User: A glutamate in a loop of phosphoribosylglycinamide formyltransferase faces the first heavy-chain binding loop of this antibody Fv. What surrounds it?

Target: MDREELFHRIRSRCLSLPGTSERISHGAPAFFIDGKKCFAQYRVNHHGDGRIALWCSAPPGMQSVLTESNPDLYFVPPYVGHLGWIGLRLDRGAEWDEIAGVLEDAYLSRAPKKYRKPPG

Starting design: VH: QVQLVQSGAEVKKPGASVKVSCKASGYTSNKHSMHWVRQAPGQGLEWMGRIGASDGNIKYAPRLQDRVTMTRDTSTSTVYMELSSLRSEDTAVYYCARRADTFDTAYAVWGQGTTVTVSS VL: DVVMTQSPLSLPVTLGQPASISCKSSQSLLDSDGYIDVNWFQQRPGQSPRRLIYKNSKRDSGVPDRFSGSGSGTDFTLKISRVEAEDVGVYYCMQSEFVYKTFGQGTRLEIK

Model: That is E95, which forms an acidic patch with D97 and E98. The light chain meets a helix bearing R9 and R13. Binder residues carry H: or L: for heavy or light, target residues have no prefix, and numbering is sequential along each chain. All structures here are computed, so every binding effect is a prediction. Each round mutates the template, the best design so far.

User: What does H:A53Q do?

Model: It is expected to help, and becomes the template. Alanine offers only backbone hydrogen bonds to N70 and E98. Glutamine keeps them, lies against L73, A94, E95 and E98, and bonds to the backbone of G93 and E95. Its length and polar tip seem to suit this loop.

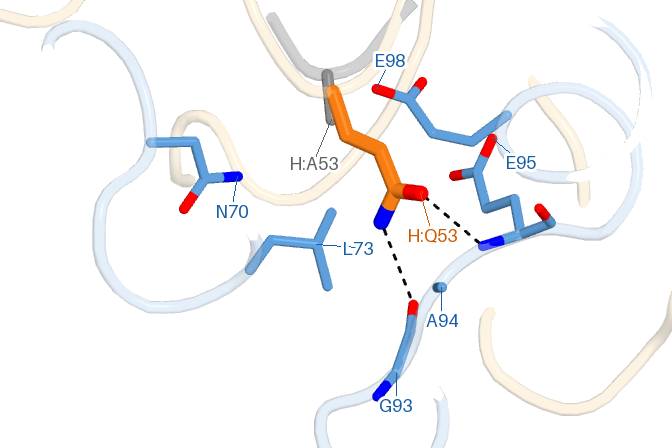
H:A53Q, old side chain gray and new orange, with target residues including G93 and E95 in blue. Throughout, dashed lines are the polar contacts of just the one model drawn; the discussion ignores those that don't recur across predictions.

User: And H:H35R+H:Q53Y+L:S32I?

Model: The modelled interface deteriorates sharply. H:R35 gains salt bridges to E95 and D97, and L:I32 trades an S12 hydrogen bond for contact with L15. But H:Y53 touches only N70, and losing glutamine's network plausibly contributes.

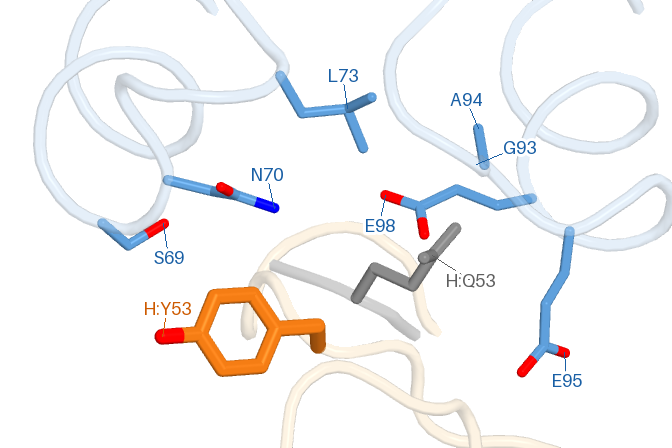
H:Q53Y near N70, G93 and E95.

User: What about H:H35K+H:S54M?

Model: This pair is expected to hurt badly. Lysine pairs with E95, while methionine adds contact with S69 and N70 but lacks serine's backbone bond to E98. The salt bridge from H:R50 to E98 also disappears. Neither mutation can be blamed alone.

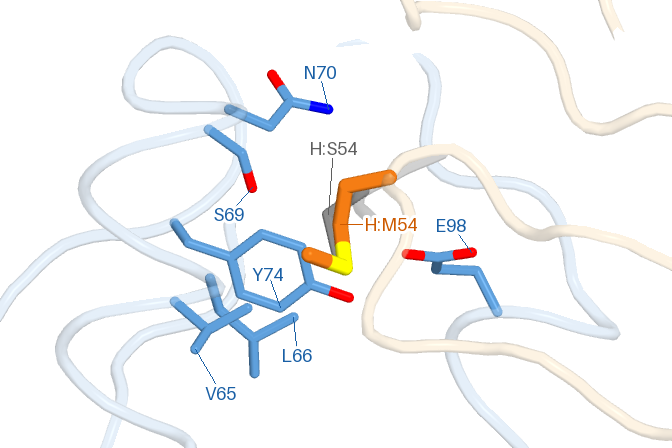
H:S54M among L66, S69, N70 and Y74.

User: H:G52R+H:S54G+H:D104Y?

Model: The modelled interface deteriorates severely. In the template, H:G52 grazes E98, H:S54 rests against L66 and Y74, and H:D104 has no stable partner. The variant cannot be placed reliably, so its contacts are unknown.

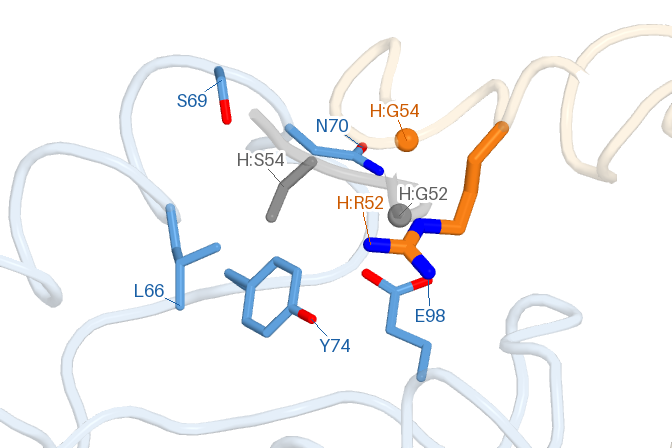
H:G52R+H:S54G with L66, Y74 and E98.

User: How does L:K55F fare?

Model: It is expected to hurt. Phenylalanine reaches R9 where lysine has no lasting contact, but H:S54 loses its packing with L66, and H:D55 with S69. Those heavy-chain losses may outweigh the local gain.

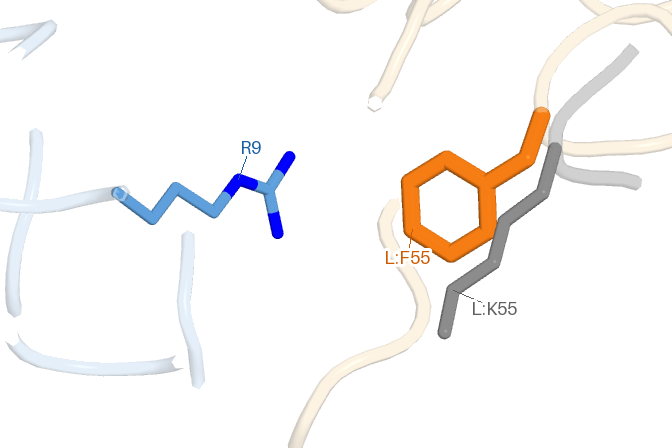
L:K55F beside R9.

User: And H:Q53Y alone?

Model: The modelled interface deteriorates. Tyrosine leans on N70 and gives up the bonds to G93, E95 and E98. Its rigid ring probably cannot follow glutamine's path along the target backbone.

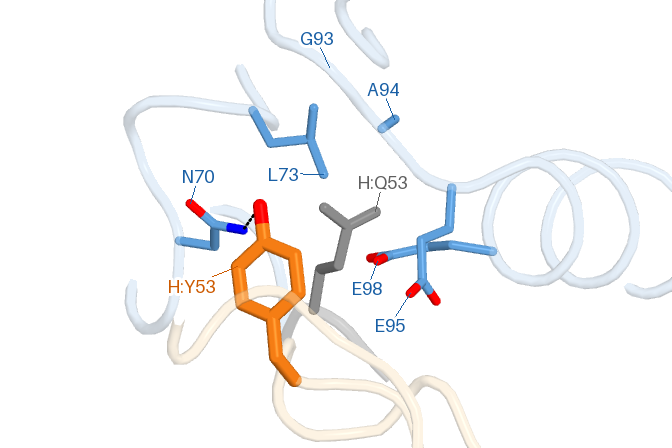
H:Q53Y with N70, L73 and E98.

User: What follows from H:Q53L+H:D55F+L:S32R?

Model: They are expected to hurt greatly. Leucine, lacking a polar tip, retains only the backbone bond to E98. H:F55 still touches S69 but no longer bonds to it, and L:R32 loses serine's bond to S12. Each sheds hydrogen bonding, a likely shared cost.

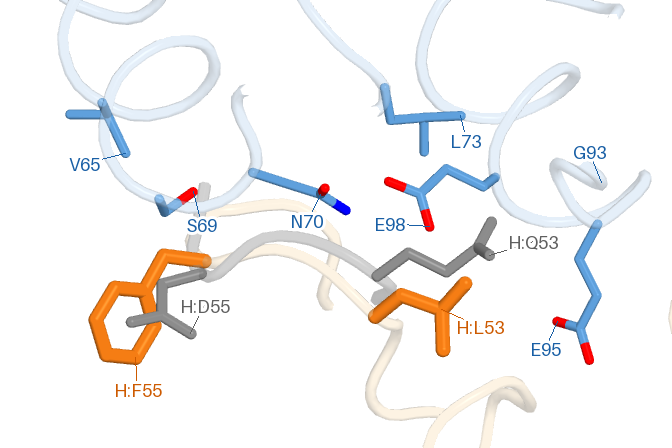
H:Q53L+H:D55F near S69, E95 and E98.

User: H:R50D?

Model: The modelled interface deteriorates drastically, leaving no dependable placement. Arginine lies against D97 and pairs with E98. Aspartate would put negative charge beside both, so repulsion is a reasonable explanation.

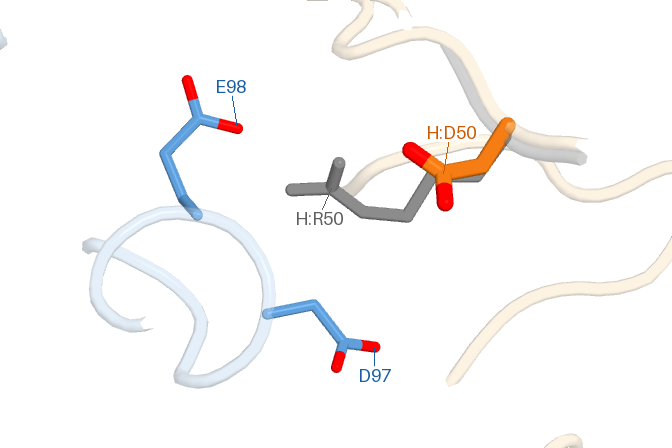
H:R50D laid onto the template's pose beside D97 and E98.

User: What about H:N30T+L:K101P?

Model: These are expected to hurt severely, and the binder's position becomes uncertain. H:N30 has no persistent contact, whereas L:K101 forms a salt bridge with D97. Proline removes that charge and constrains the backbone, making it the likelier culprit, though it is not isolated.

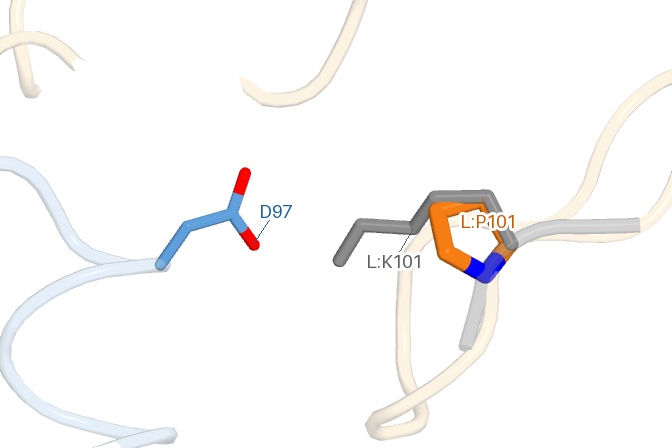
L:K101P overlaid on the template's pose near D97.

User: And H:G52K?

Model: The modelled interface deteriorates steeply, with no trustworthy arrangement. Glycine sits just against E98, so a positive charge might seem attractive, but there is probably no room for a long side chain.

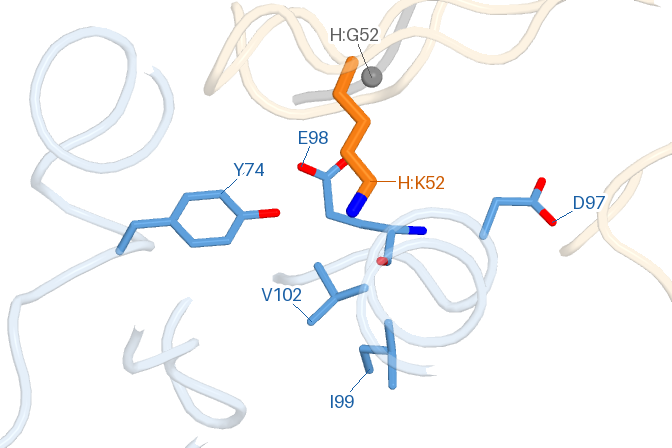
H:G52K superimposed on the template's pose with Y74, E98 and V102.

User: How about H:S54K+L:F98Y?

Model: The pair is expected to hurt. Lysine contacts S69 and N70 instead of serine's L66, Y74 and E98, and neighbouring H:Q53 loses L73, suggesting a disturbed loop. L:Y98 drops a marginal contact with R13.

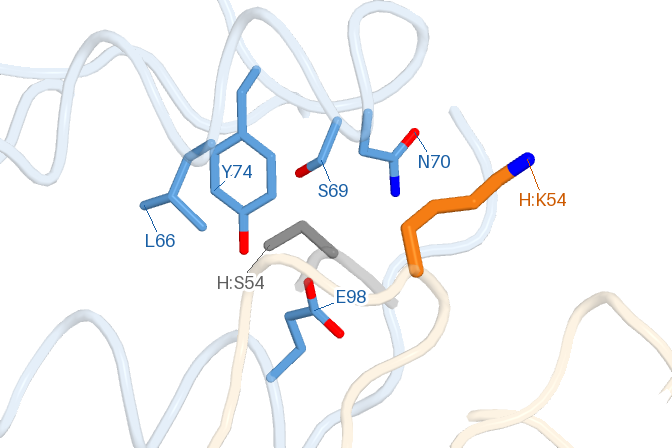
H:S54K near L66, S69 and N70.

User: H:F103L+L:S32V+L:K55F?

Model: The modelled interface improves, and all three enter the template. H:L103 brushes M1, L6, R9, A94 and W96, where phenylalanine has no regular partner. L:V32 exchanges the S12 bond for packing against H8 and R9, and L:F55 meets M1 and R9. Added nonpolar contact may explain the gain. Since L:K55F alone is expected to hurt, its companions evidently matter.

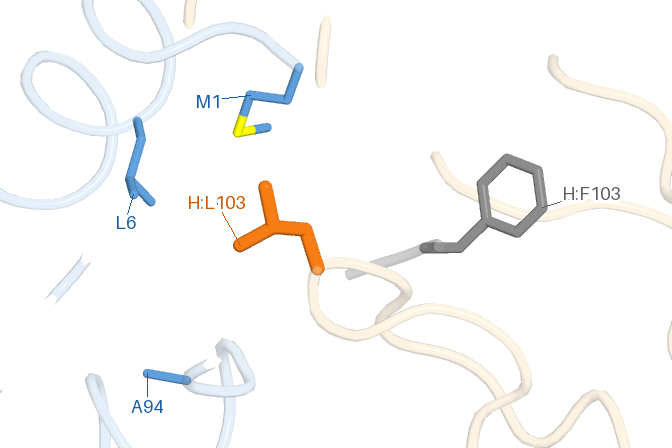
H:F103L near M1, L6 and A94, with the old binder laid onto the new pose.

User: What does H:S54R+H:T105S do?

Model: It is expected to hurt. Arginine reaches N70 and forms a salt bridge with D72, but abandons L66, S69, Y74 and E98. H:S105 loses a faint touch on R9. The new charge pair apparently cannot compensate.

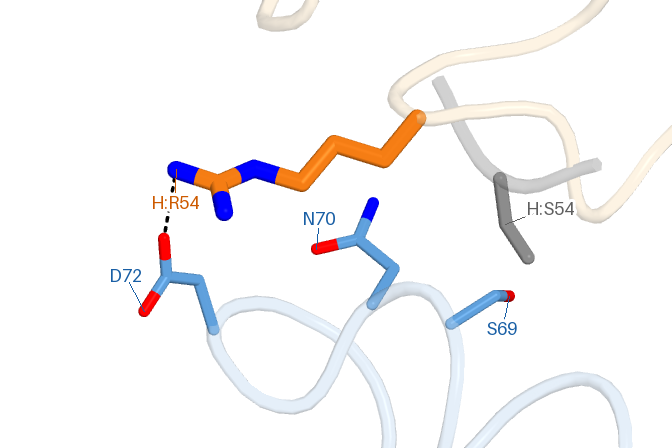
H:S54R near S69, N70 and D72, with the old binder overlaid on the new pose.

User: And H:G56I+H:I58T+L:E97Q?

Model: The modelled interface deteriorates sharply. H:I56 settles against M62, V65 and L66, which glycine only skims. H:T58, like its predecessor, has no firm contact, and L:Q97 loses light contact with R13 and W96. Bonds from H:H35 to D97 and H:S54 to S69 vanish, but the contacts do not clearly explain so large a drop.

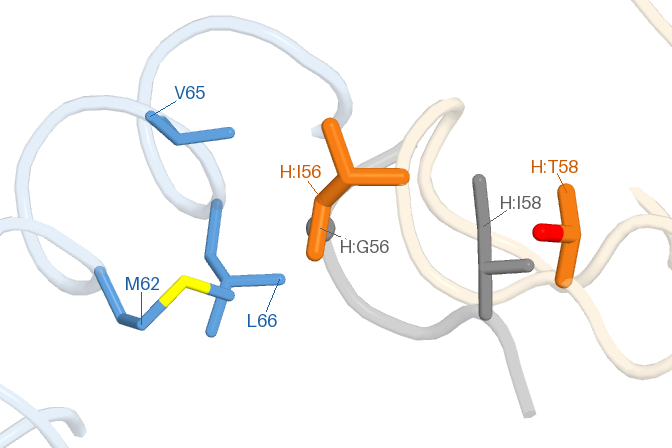
H:G56I+H:I58T with M62, V65 and L66.

User: H:G52R+H:D55K?

Model: This is expected to hurt badly, and no reliable complex emerges. The glycine beside E98 again becomes a long residue, consistent with crowding. Replacing H:D55, which contacts S69, may add to the cost.

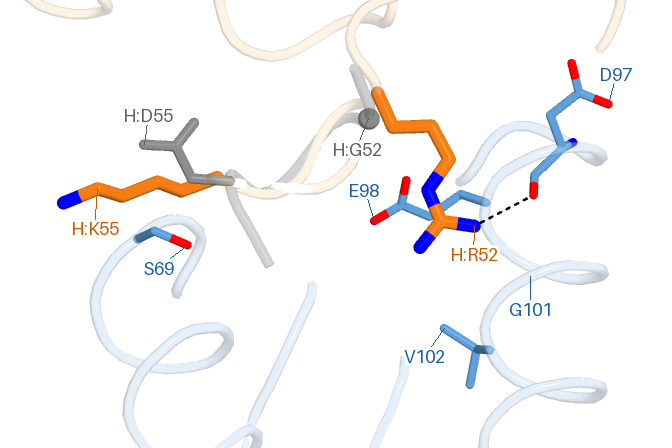
H:G52R+H:D55K near S69, D97 and E98.

User: What about H:Q53A+H:R99F?

Model: The modelled interface deteriorates greatly. Alanine keeps the backbone bonds but loses glutamine's side-chain network. H:F99 forfeits arginine's salt bridge to D97 and only grazes E95, although H:R98 now pairs with E95.

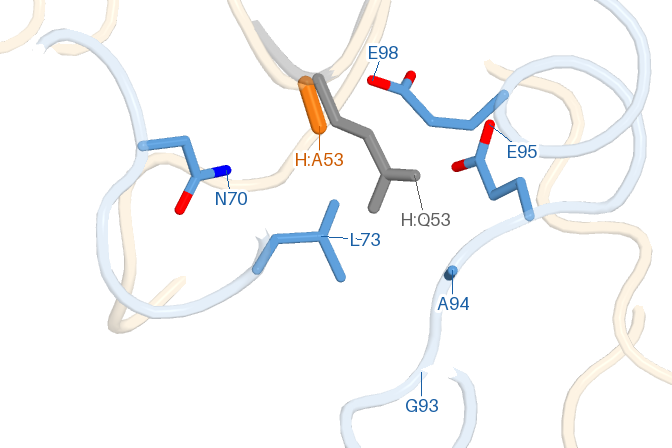
H:Q53A with L73, G93 and E95.

User: And H:G56I+H:R99F?

Model: Together they are expected to help, and both join the template. Isoleucine turns glycine's glancing contacts into hydrophobic packing with M62, V65 and L66. Phenylalanine again gives up the D97 bridge, but the binder shifts: H:R98 pairs with E95, while H:D101 and H:T102 bond backbone to backbone with W96 and M1, respectively. Neither mutation is isolated, though the contrast with the previous round suggests that keeping H:Q53, adding H:I56, or both, makes the difference.

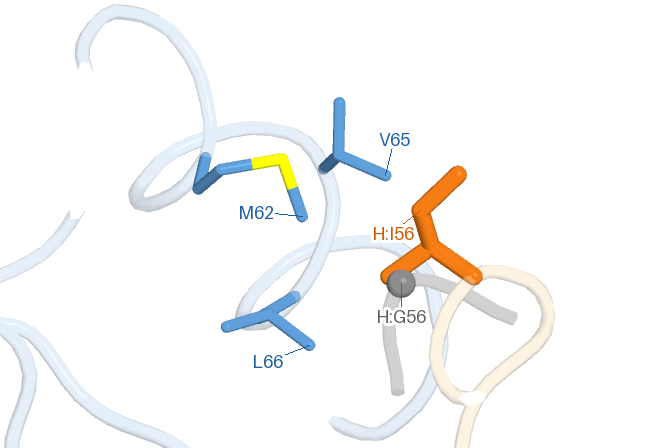
H:G56I beside M62, V65 and L66.

User: Which design is best overall?

Model: The template carrying H:A53Q+H:G56I+H:R99F+H:F103L+L:S32V+L:K55F. Its modelled interface improves greatly over the start and is predicted with confidence.

Final design: VH: QVQLVQSGAEVKKPGASVKVSCKASGYTSNKHSMHWVRQAPGQGLEWMGRIGQSDINIKYAPRLQDRVTMTRDTSTSTVYMELSSLRSEDTAVYYCARFADTLDTAYAVWGQGTTVTVSS VL: DVVMTQSPLSLPVTLGQPASISCKSSQSLLDVDGYIDVNWFQQRPGQSPRRLIYFNSKRDSGVPDRFSGSGSGTDFTLKISRVEAEDVGVYYCMQSEFVYKTFGQGTRLEIK

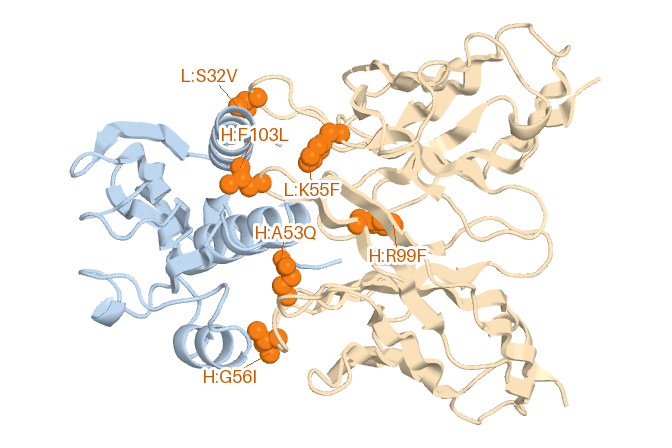
The final complex, target pale blue and binder pale orange, with side chains that differ from the start as orange spheres.

User: What does this target want from a binder?

Model: The predictions favor positive partners for its acidic patch: H:R50 for E95 and E98, H:R98 for E95, and L:K101 for D97. Beside them, they favor the slender, polar H:Q53, which bonds to the target backbone.

Around that centre, they favor nonpolar side chains, at least in combination: H:I56 against M62, V65 and L66, H:L103 by L6, L:F55 by M1, R9 and W96, and L:V32, now by L15. Acidic L:D31, L:D33 and L:E97 complement the helix bearing R11 and R13.

They argue against reversing the charge of H:R50, putting long residues at H:G52, or replacing H:Q53. Every replacement of H:S54 or H:H35 also fares poorly, though always alongside other mutations. Even a new salt bridge is not expected to help reliably when existing hydrogen bonds and packing are lost with it.